Antibody Fv variants against a Bacillota HTH arsR-type domain

An aspartate on one of the target's helices is the most distinctive residue of this site, contacted by both chains of the starting antibody Fv. The target is an HTH arsR-type domain-containing protein from Bacillota. All structures and binding effects here are model predictions, and experiments might show something different.

Target sequence: MTIEYKTYAKCLKVLSDETRLEIMDLLSEGEMCACALLDQFSITQPTLSYHMKMMKDCGLVDSRKDGIWVKYSVNHEKLDELKDFFQTMAKQSTTV

Starting design: VH: QVQLQQSGPRLVRPSQTLSLTCAISGDSISRRVNIWSWIRQSPSRGLEWLGRTFYRSSWRNEYAVSVKSRITVNPDTSRNQFTLQLNSVTPEDTALYYCARFKYGDRQSAFDYWGQGTLVTVSS VL: QSALTQPASVSGSPGQSITISCTGTSSVGVDIDSVTWYQQHPDKAPKVLLYYVSTRASGVSSRFSGSKSGNTASLTISGLQAEDQADYHCSSRGSSGIRVFGGGTKLTVL

This is the structural model for those sequences.
């Protein structure tokens, strides 16, 4: 139980950024290369790499190489864990 | 087939507002992979990006610094079109105006569809 | 001044190779790896030739190739033909991530 809260808090801290939320939303439609993400945002390549590292380190996104290109995708298992966590809290609500 | 069809006046007087419309067929203005842009071309400045509109959870706009105080780009989802308004024009705004789609994607991001162009002359 | 510098004009004879340069200015941070080349014939809108320095668009002849060195991307047209006479534009991501254009190059085939 305590390790799950630490994991969820790490993911939520990473998601507390507007740019990282938008990246997650774009990736929800499918895998994208770093090049396509750069064309979408008003940020530098090192800044994008920083954001992607944060999301990878907490398990929200995965990366793979396709030749010389880096591609990113959503970790749907981790996202489902967060969804289920929030749903459990919402169902535990009681009338005062 | 995606097509961008431009309309609007070709002669505008100084200090007035330049208004152009770009109608889209064969695609939806609200698709997230598409970014809808206005670009103008003149002999002195070549191709000059002016601004864009795109949808991500809400409509967003970004404008070139050089025109930011005078420009508005508006999407119209019901008509599947977007407009350019450029206020307080001067003869320096005389140019061939294009609307264009910027489509981002893996290693093939570009302005891939353009309108036919509208030569706008700003003159007394 | 433009964030990307191109020569104003280039000329060549049929069958020759020519190169058009696109150089980022030091005053504006441009992503030279994102350089995209457009061909524009008179009275027509630009058409994509190359994405990301060297990737040819669908249907573009292998006579068109691209490269980069340092802060300069280059478009090379081999086996020059009369139909290659056009304006050529480079475009790149600027420091804000929005695409900017070079000044354009008029190619004359002699």

Numbering runs sequentially along each chain rather than by an antibody scheme. Binder residues are marked heavy or light, and unmarked residues belong to the target. The aspartate, Asp39, initially forms salt bridges with light Arg93 and light Arg99. Each trial is compared with the reference, the best design so far.

Trial 1 changes heavy tyrosine 104 to leucine and heavy arginine 107 to tyrosine, both in CDR-H3. Heavy Tyr104 lies against Leu26, Met32 and Gln40, hydrogen bonding to Gln40, while heavy Arg107 rests on Trp69. For this variant, predicted affinity relative to the starting design rises, and it becomes the reference. Heavy Leu104 gives up the hydrogen bond but keeps the packing and adds Asp39, and heavy Tyr107 covers both Cys35 and Trp69. A better nonpolar fit is the likely reason, though neither edit can be credited alone.

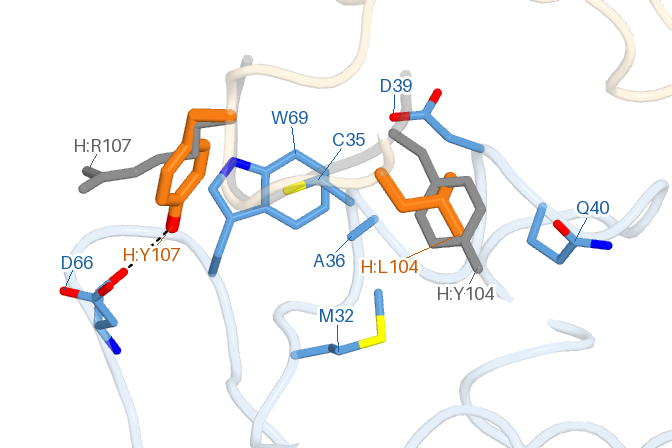
Heavy tyrosine 104 to leucine and heavy arginine 107 to tyrosine, with old side chains gray, new ones orange, and target residues including Met32, Cys35, Gln40 and Trp69 blue. In every panel, a dashed line is a polar contact in that particular model; only those that persist from model to model count as bonds in the text.

Trial 2 changes heavy valine 33 to aspartate in CDR-H1, where the valine only grazes Glu29. Against the target, this form is predicted to perform on a par with the reference, which stays. Heavy Asp33 makes no lasting contact, suggesting that the valine contributes little at this stage.

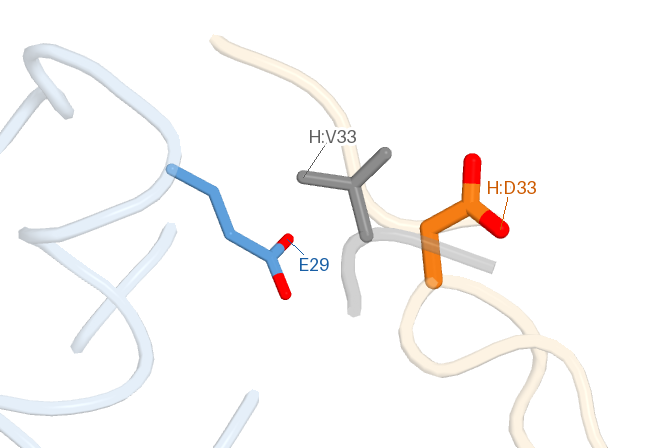
Heavy valine 33 to aspartate, with target Glu29.

Trial 3 changes heavy arginine 56 to lysine in CDR-H2 and light arginine 99 to histidine in CDR-L3. Heavy Arg56 contacts Glu22 and hydrogen bonds to Gln40, while light Arg99 pairs with Asp39. The combination is predicted to be strongly unfavorable for binding and is dropped. The variant cannot be placed reliably, so its contacts are unknown. Histidine is mostly uncharged and lysine offers fewer hydrogen bonds than arginine, so either might suit this acidic surface less well.

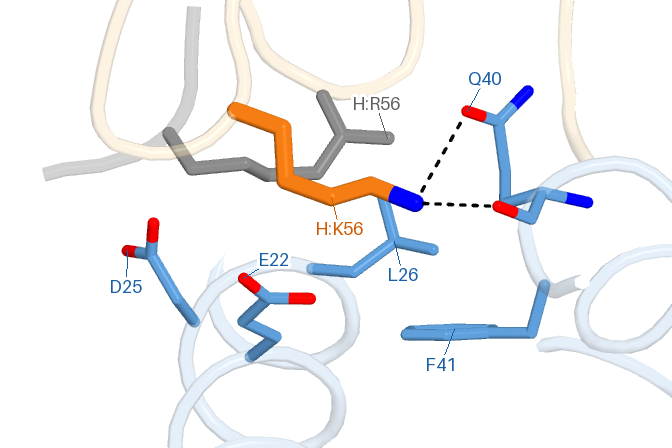
Heavy arginine 56 to lysine, with target Glu22, Asp25, Leu26 and Gln40.

Trial 4 changes heavy arginine 52 to histidine in CDR-H2 and heavy serine 109 to tyrosine in CDR-H3. The arginine hydrogen bonds to the Gln40 backbone, and the serine to Asp39. With these edits, the modelled complex seems more loosely bound, and the reference stands. Heavy His52 has no stable contact, and heavy Tyr109 touches Asp39 without bonding to it. Either lost hydrogen bond could explain the decline.

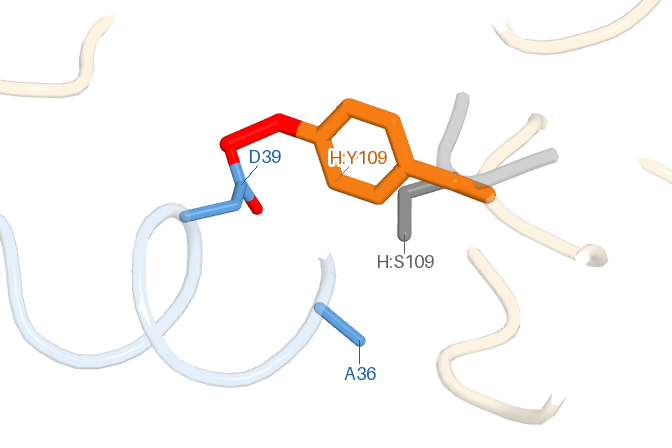
Heavy serine 109 to tyrosine, with target Ala36 and Asp39.

Trial 5 changes heavy phenylalanine 54 to leucine in CDR-H2, where the ring brushes Gln40. If we introduce this edit, we see steady predicted binding, and the reference is unchanged. Heavy Leu54 meets Gln40 just as lightly, so the aromatic ring appears dispensable.

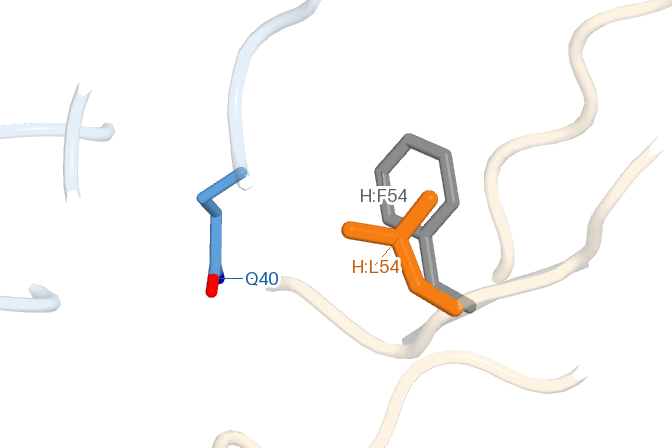
Heavy phenylalanine 54 to leucine, with target Gln40 and the old binder laid onto the new pose.

Trial 6 changes heavy phenylalanine 54 to aspartate and heavy arginine 56 to tyrosine. The phenylalanine skims Gln40, while the arginine engages both Glu22 and Gln40. This form is predicted to perform worse than the reference and is set aside. No dependable bound structure emerges. Adding a negative charge and removing a positive one near the acidic helix may weaken attraction.

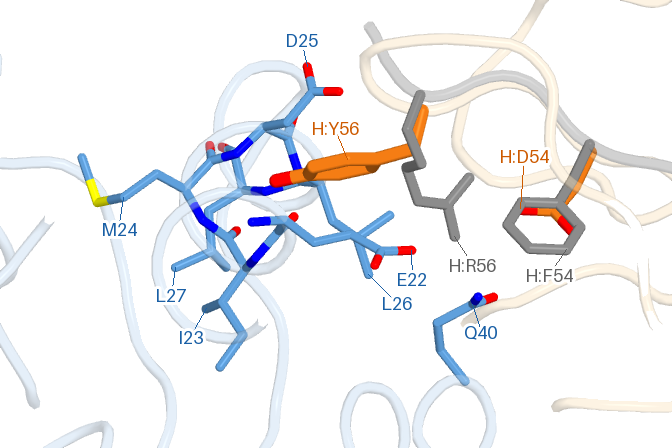
Heavy arginine 56 to tyrosine and heavy phenylalanine 54 to aspartate, laid onto the earlier design's pose, with target Glu22, Asp25, Leu26 and Gln40.

Trial 7 changes heavy arginine 52 to serine and light tyrosine 52 to methionine. The arginine bonds to the Gln40 backbone, and the tyrosine, in CDR-L2, lies on Cys35 and hydrogen bonds to Asp39. The pair is computed to be unfavorable for binding and is not kept. Heavy Ser52 holds no contact, and light Met52 only brushes Cys35 and Trp69. Lost hydrogen bonding or packing on either chain is a plausible cause.

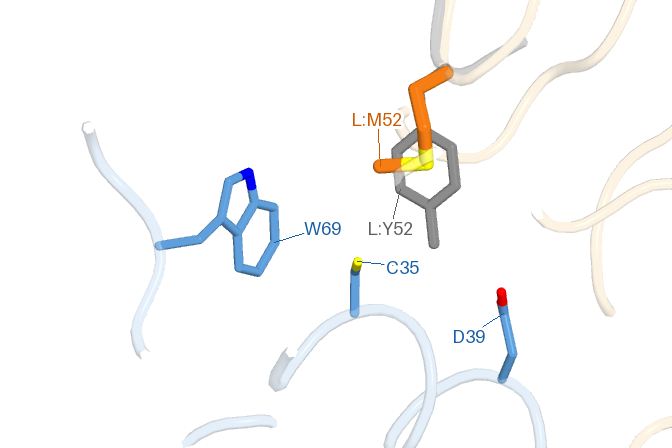
Light tyrosine 52 to methionine, with target Cys35, Asp39 and Trp69.

Trial 8 changes heavy serine 109 to lysine, replacing a small residue that hydrogen bonds to Asp39. With this edit, the modelled complex seems more loosely bound, so the serine stays. Heavy Lys109 forms no salt bridge and scarcely meets Cys35, Ala36 or Asp39, while heavy Leu104, heavy Asp106 and heavy Tyr107 each lose some packing. The long side chain probably disturbs the loop, even though its charge complements Asp39.

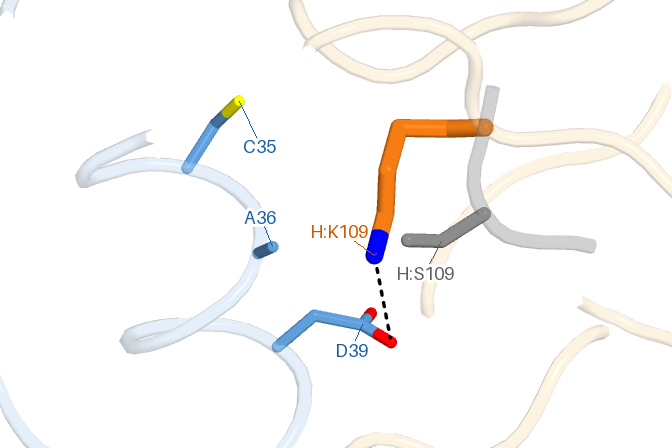
Heavy serine 109 to lysine, with target Cys35, Ala36 and Asp39.

Trial 9 changes heavy glycine 105 to leucine in CDR-H3, where the glycine makes glancing contact with Cys35 and Ala36. For this variant, predicted affinity stays level, and the reference is retained. Heavy Leu105 only grazes Ala36. Packing lost elsewhere at Cys33 and Cys35 may be offset by gains at Glu29 and Trp69.

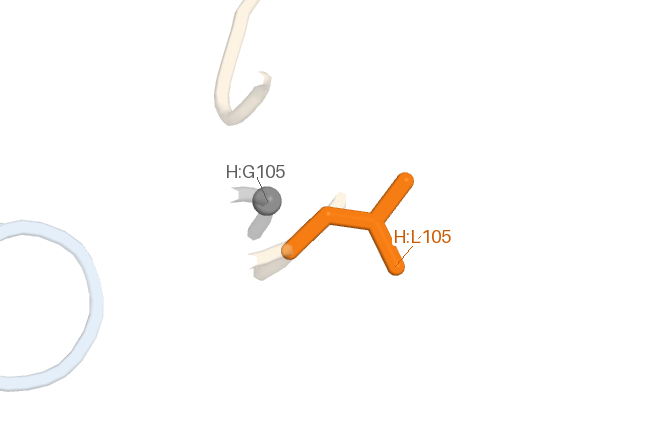
Heavy glycine 105 to leucine, with no target residue close enough to be drawn.

Trial 10 changes light glycine 97 to arginine and light isoleucine 98 to histidine in CDR-L3. The glycine lightly touches Leu38, Asp39, Phe41 and Ser42, and the isoleucine has no regular partner on the target. This form is predicted to perform better than the reference and replaces it. Light Arg97 lies against Phe41 and forms a salt bridge with Glu22, while heavy Arg60 loses its own bridge there. Light His98 makes no lasting contact, so the arginine looks the likelier contributor, but the edits are not tested separately.

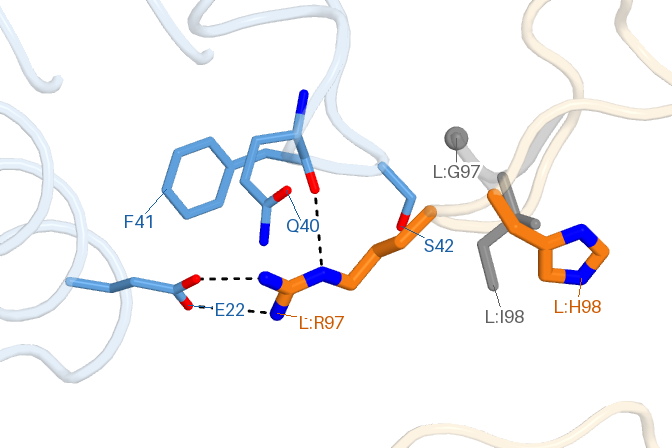
Light glycine 97 to arginine and light isoleucine 98 to histidine, with target Glu22, Gln40, Phe41 and Ser42 and the old binder laid onto the new pose.

Trial 11 changes heavy aspartate 106 to phenylalanine in CDR-H3 and light arginine 93 to isoleucine in CDR-L3. The aspartate bonds to the Cys33 backbone and pairs with Lys71, while the arginine rests on Leu38 and pairs with Asp39. The combination is predicted to be strongly unfavorable for binding and is dropped. Heavy Phe106 merely leans on Lys71, and light Ile93 on Asp39. Nonpolar groups now face charged residues in place of salt bridges, which probably accounts for the loss.

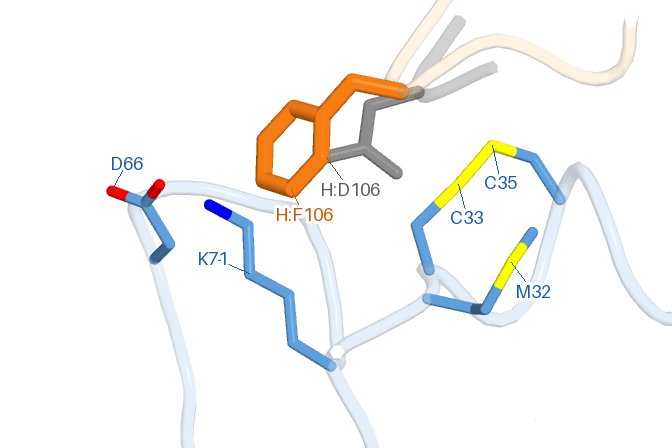
Heavy aspartate 106 to phenylalanine, with target Cys33, Asp66 and Lys71.

Trial 12 changes heavy glutamine 108 to proline in CDR-H3, where the glutamine has no stable target contact. If we introduce this edit, we see tighter predicted binding, and the variant becomes the reference. Heavy Pro108 sits against Cys35 and Trp69. Elsewhere, heavy Arg31 pairs with Glu29 and heavy Arg60 regains Glu22. The ring likely adds nonpolar contact and may stiffen the loop in a suitable shape.

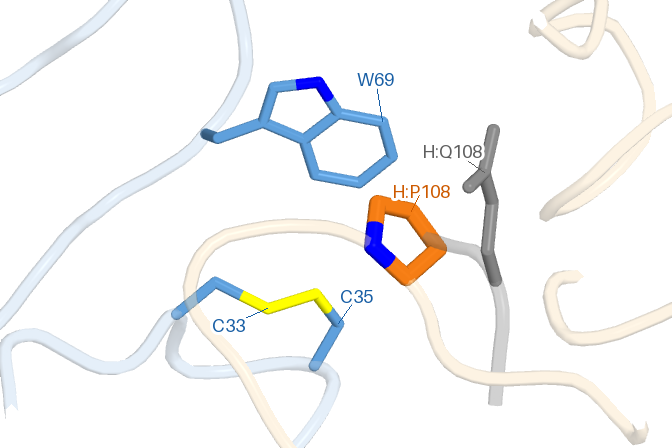
Heavy glutamine 108 to proline, with target Cys33, Cys35 and Trp69.

Trial 13 changes heavy aspartate 106 to threonine and heavy serine 109 to aspartate. In this reference, heavy Asp106 bonds through its backbone to Lys71 and lies near the like-charged Glu31, while heavy Ser109 just reaches Ala36 and Asp39. For this variant, predicted affinity falls sharply, and the reference stands. Heavy Thr106 touches Lys71 and heavy Asp109 touches Ala36, but heavy Leu104 loses Leu26, Met32 and Ala36. A larger, negative side chain near Asp39 may displace the loop, although the threonine could also contribute.

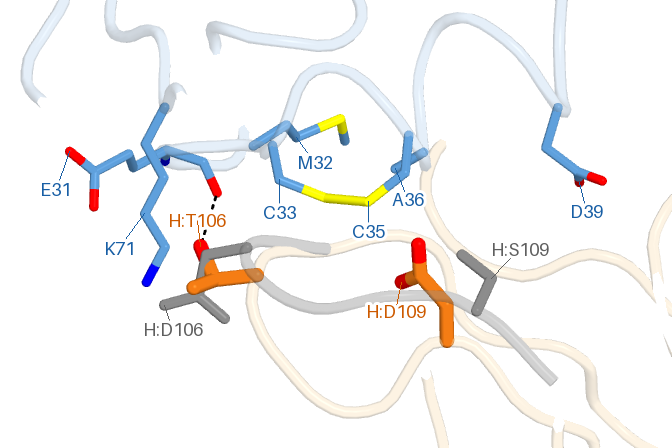
Heavy aspartate 106 to threonine and heavy serine 109 to aspartate, with target Glu31, Ala36, Asp39 and Lys71.

Trial 14 changes heavy phenylalanine 54 to asparagine and heavy leucine 104 to glycine. The phenylalanine brushes Gln40, and the leucine nestles among Leu26, Met32, Ala36 and Gln40. With these edits, the modelled complex seems far more loosely bound, and neither is kept. Heavy Asn54 holds no contact, heavy Gly104 scarcely reaches Met32 and Ala36, and heavy Arg56 loses Glu22. Leaving the nonpolar patch unfilled is a likely cause, though that effect is not isolated.

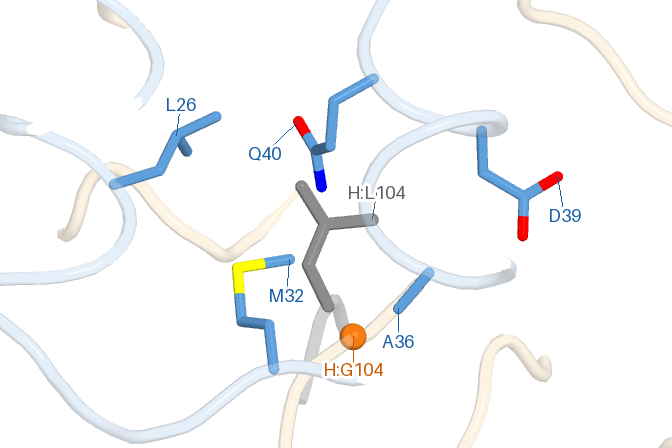
Heavy leucine 104 to glycine, with target Leu26, Met32, Ala36 and Gln40.

Trial 15 changes heavy arginine 32 to serine in CDR-H1 and heavy leucine 104 to tyrosine. The arginine forms salt bridges with Asp25 and Glu29, and the leucine covers the patch around Leu26 and Met32. This form is predicted to perform far worse than the reference and is set aside. Its placement is too uncertain to assign contacts. Tyrosine is accommodated here in the starting design, which casts suspicion on removing the arginine, but both edits may matter.

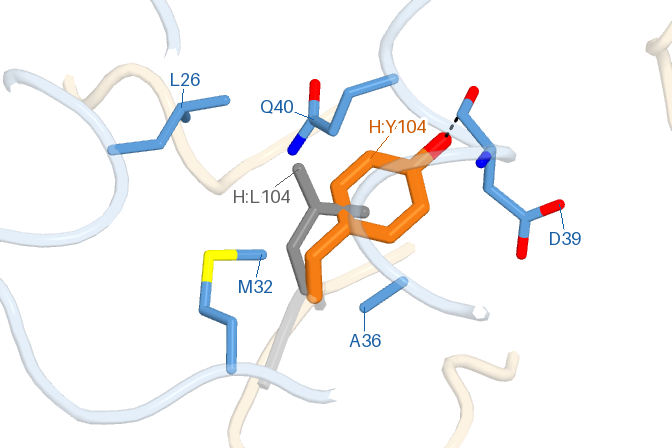
Heavy leucine 104 to tyrosine, with target Leu26, Met32, Ala36 and Gln40.

The best design overall comes from trial 12 and carries heavy Leu104, heavy Tyr107, heavy Pro108, light Arg97 and light His98. It is predicted to bind far better than the start, with moderate confidence in its modelled interface.

Final design: VH: QVQLQQSGPRLVRPSQTLSLTCAISGDSISRRVNIWSWIRQSPSRGLEWLGRTFYRSSWRNEYAVSVKSRITVNPDTSRNQFTLQLNSVTPEDTALYYCARFKLGDYPSAFDYWGQGTLVTVSS VL: QSALTQPASVSGSPGQSITISCTGTSSVGVDIDSVTWYQQHPDKAPKVLLYYVSTRASGVSSRFSGSKSGNTASLTISGLQAEDQADYHCSSRGSSRHRVFGGGTKLTVL

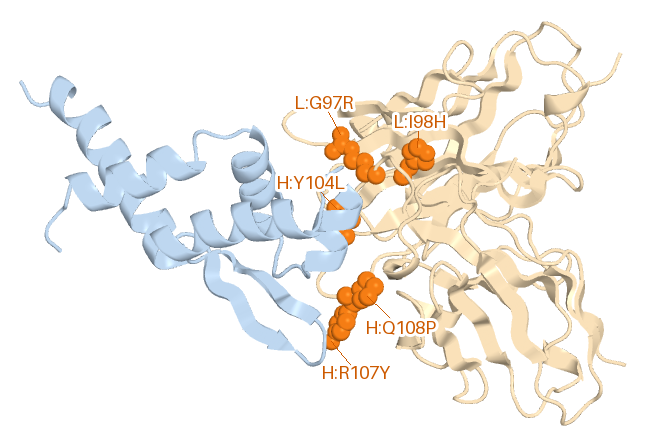
The whole final complex, with the target pale blue, the binder pale orange and side chains that differ from the start as orange spheres.

Against this target, the predictions favor arginines facing the acidic residues: light Arg93 and light Arg99 at Asp39, heavy Arg32 at Asp25 and Glu29, and heavy Arg56 at Glu22. Light Arg97 adds contact with Gln40 and Phe41. They also favor compact nonpolar side chains in CDR-H3, with heavy Leu104 on Leu26, Met32 and Ala36, and heavy Pro108 on Cys35 and Trp69, where light Tyr52 also rests. Heavy position 109 does best with the small serine, whereas heavy positions 33, 54 and 105 each tolerate the edit tried there alone. The predictions disfavor removing salt-bridging or hydrogen-bonding side chains, emptying heavy position 104, and adding bulk or charge at heavy position 109. Because many edits come in pairs, the preferences at heavy positions 108 and 109 have the most direct support.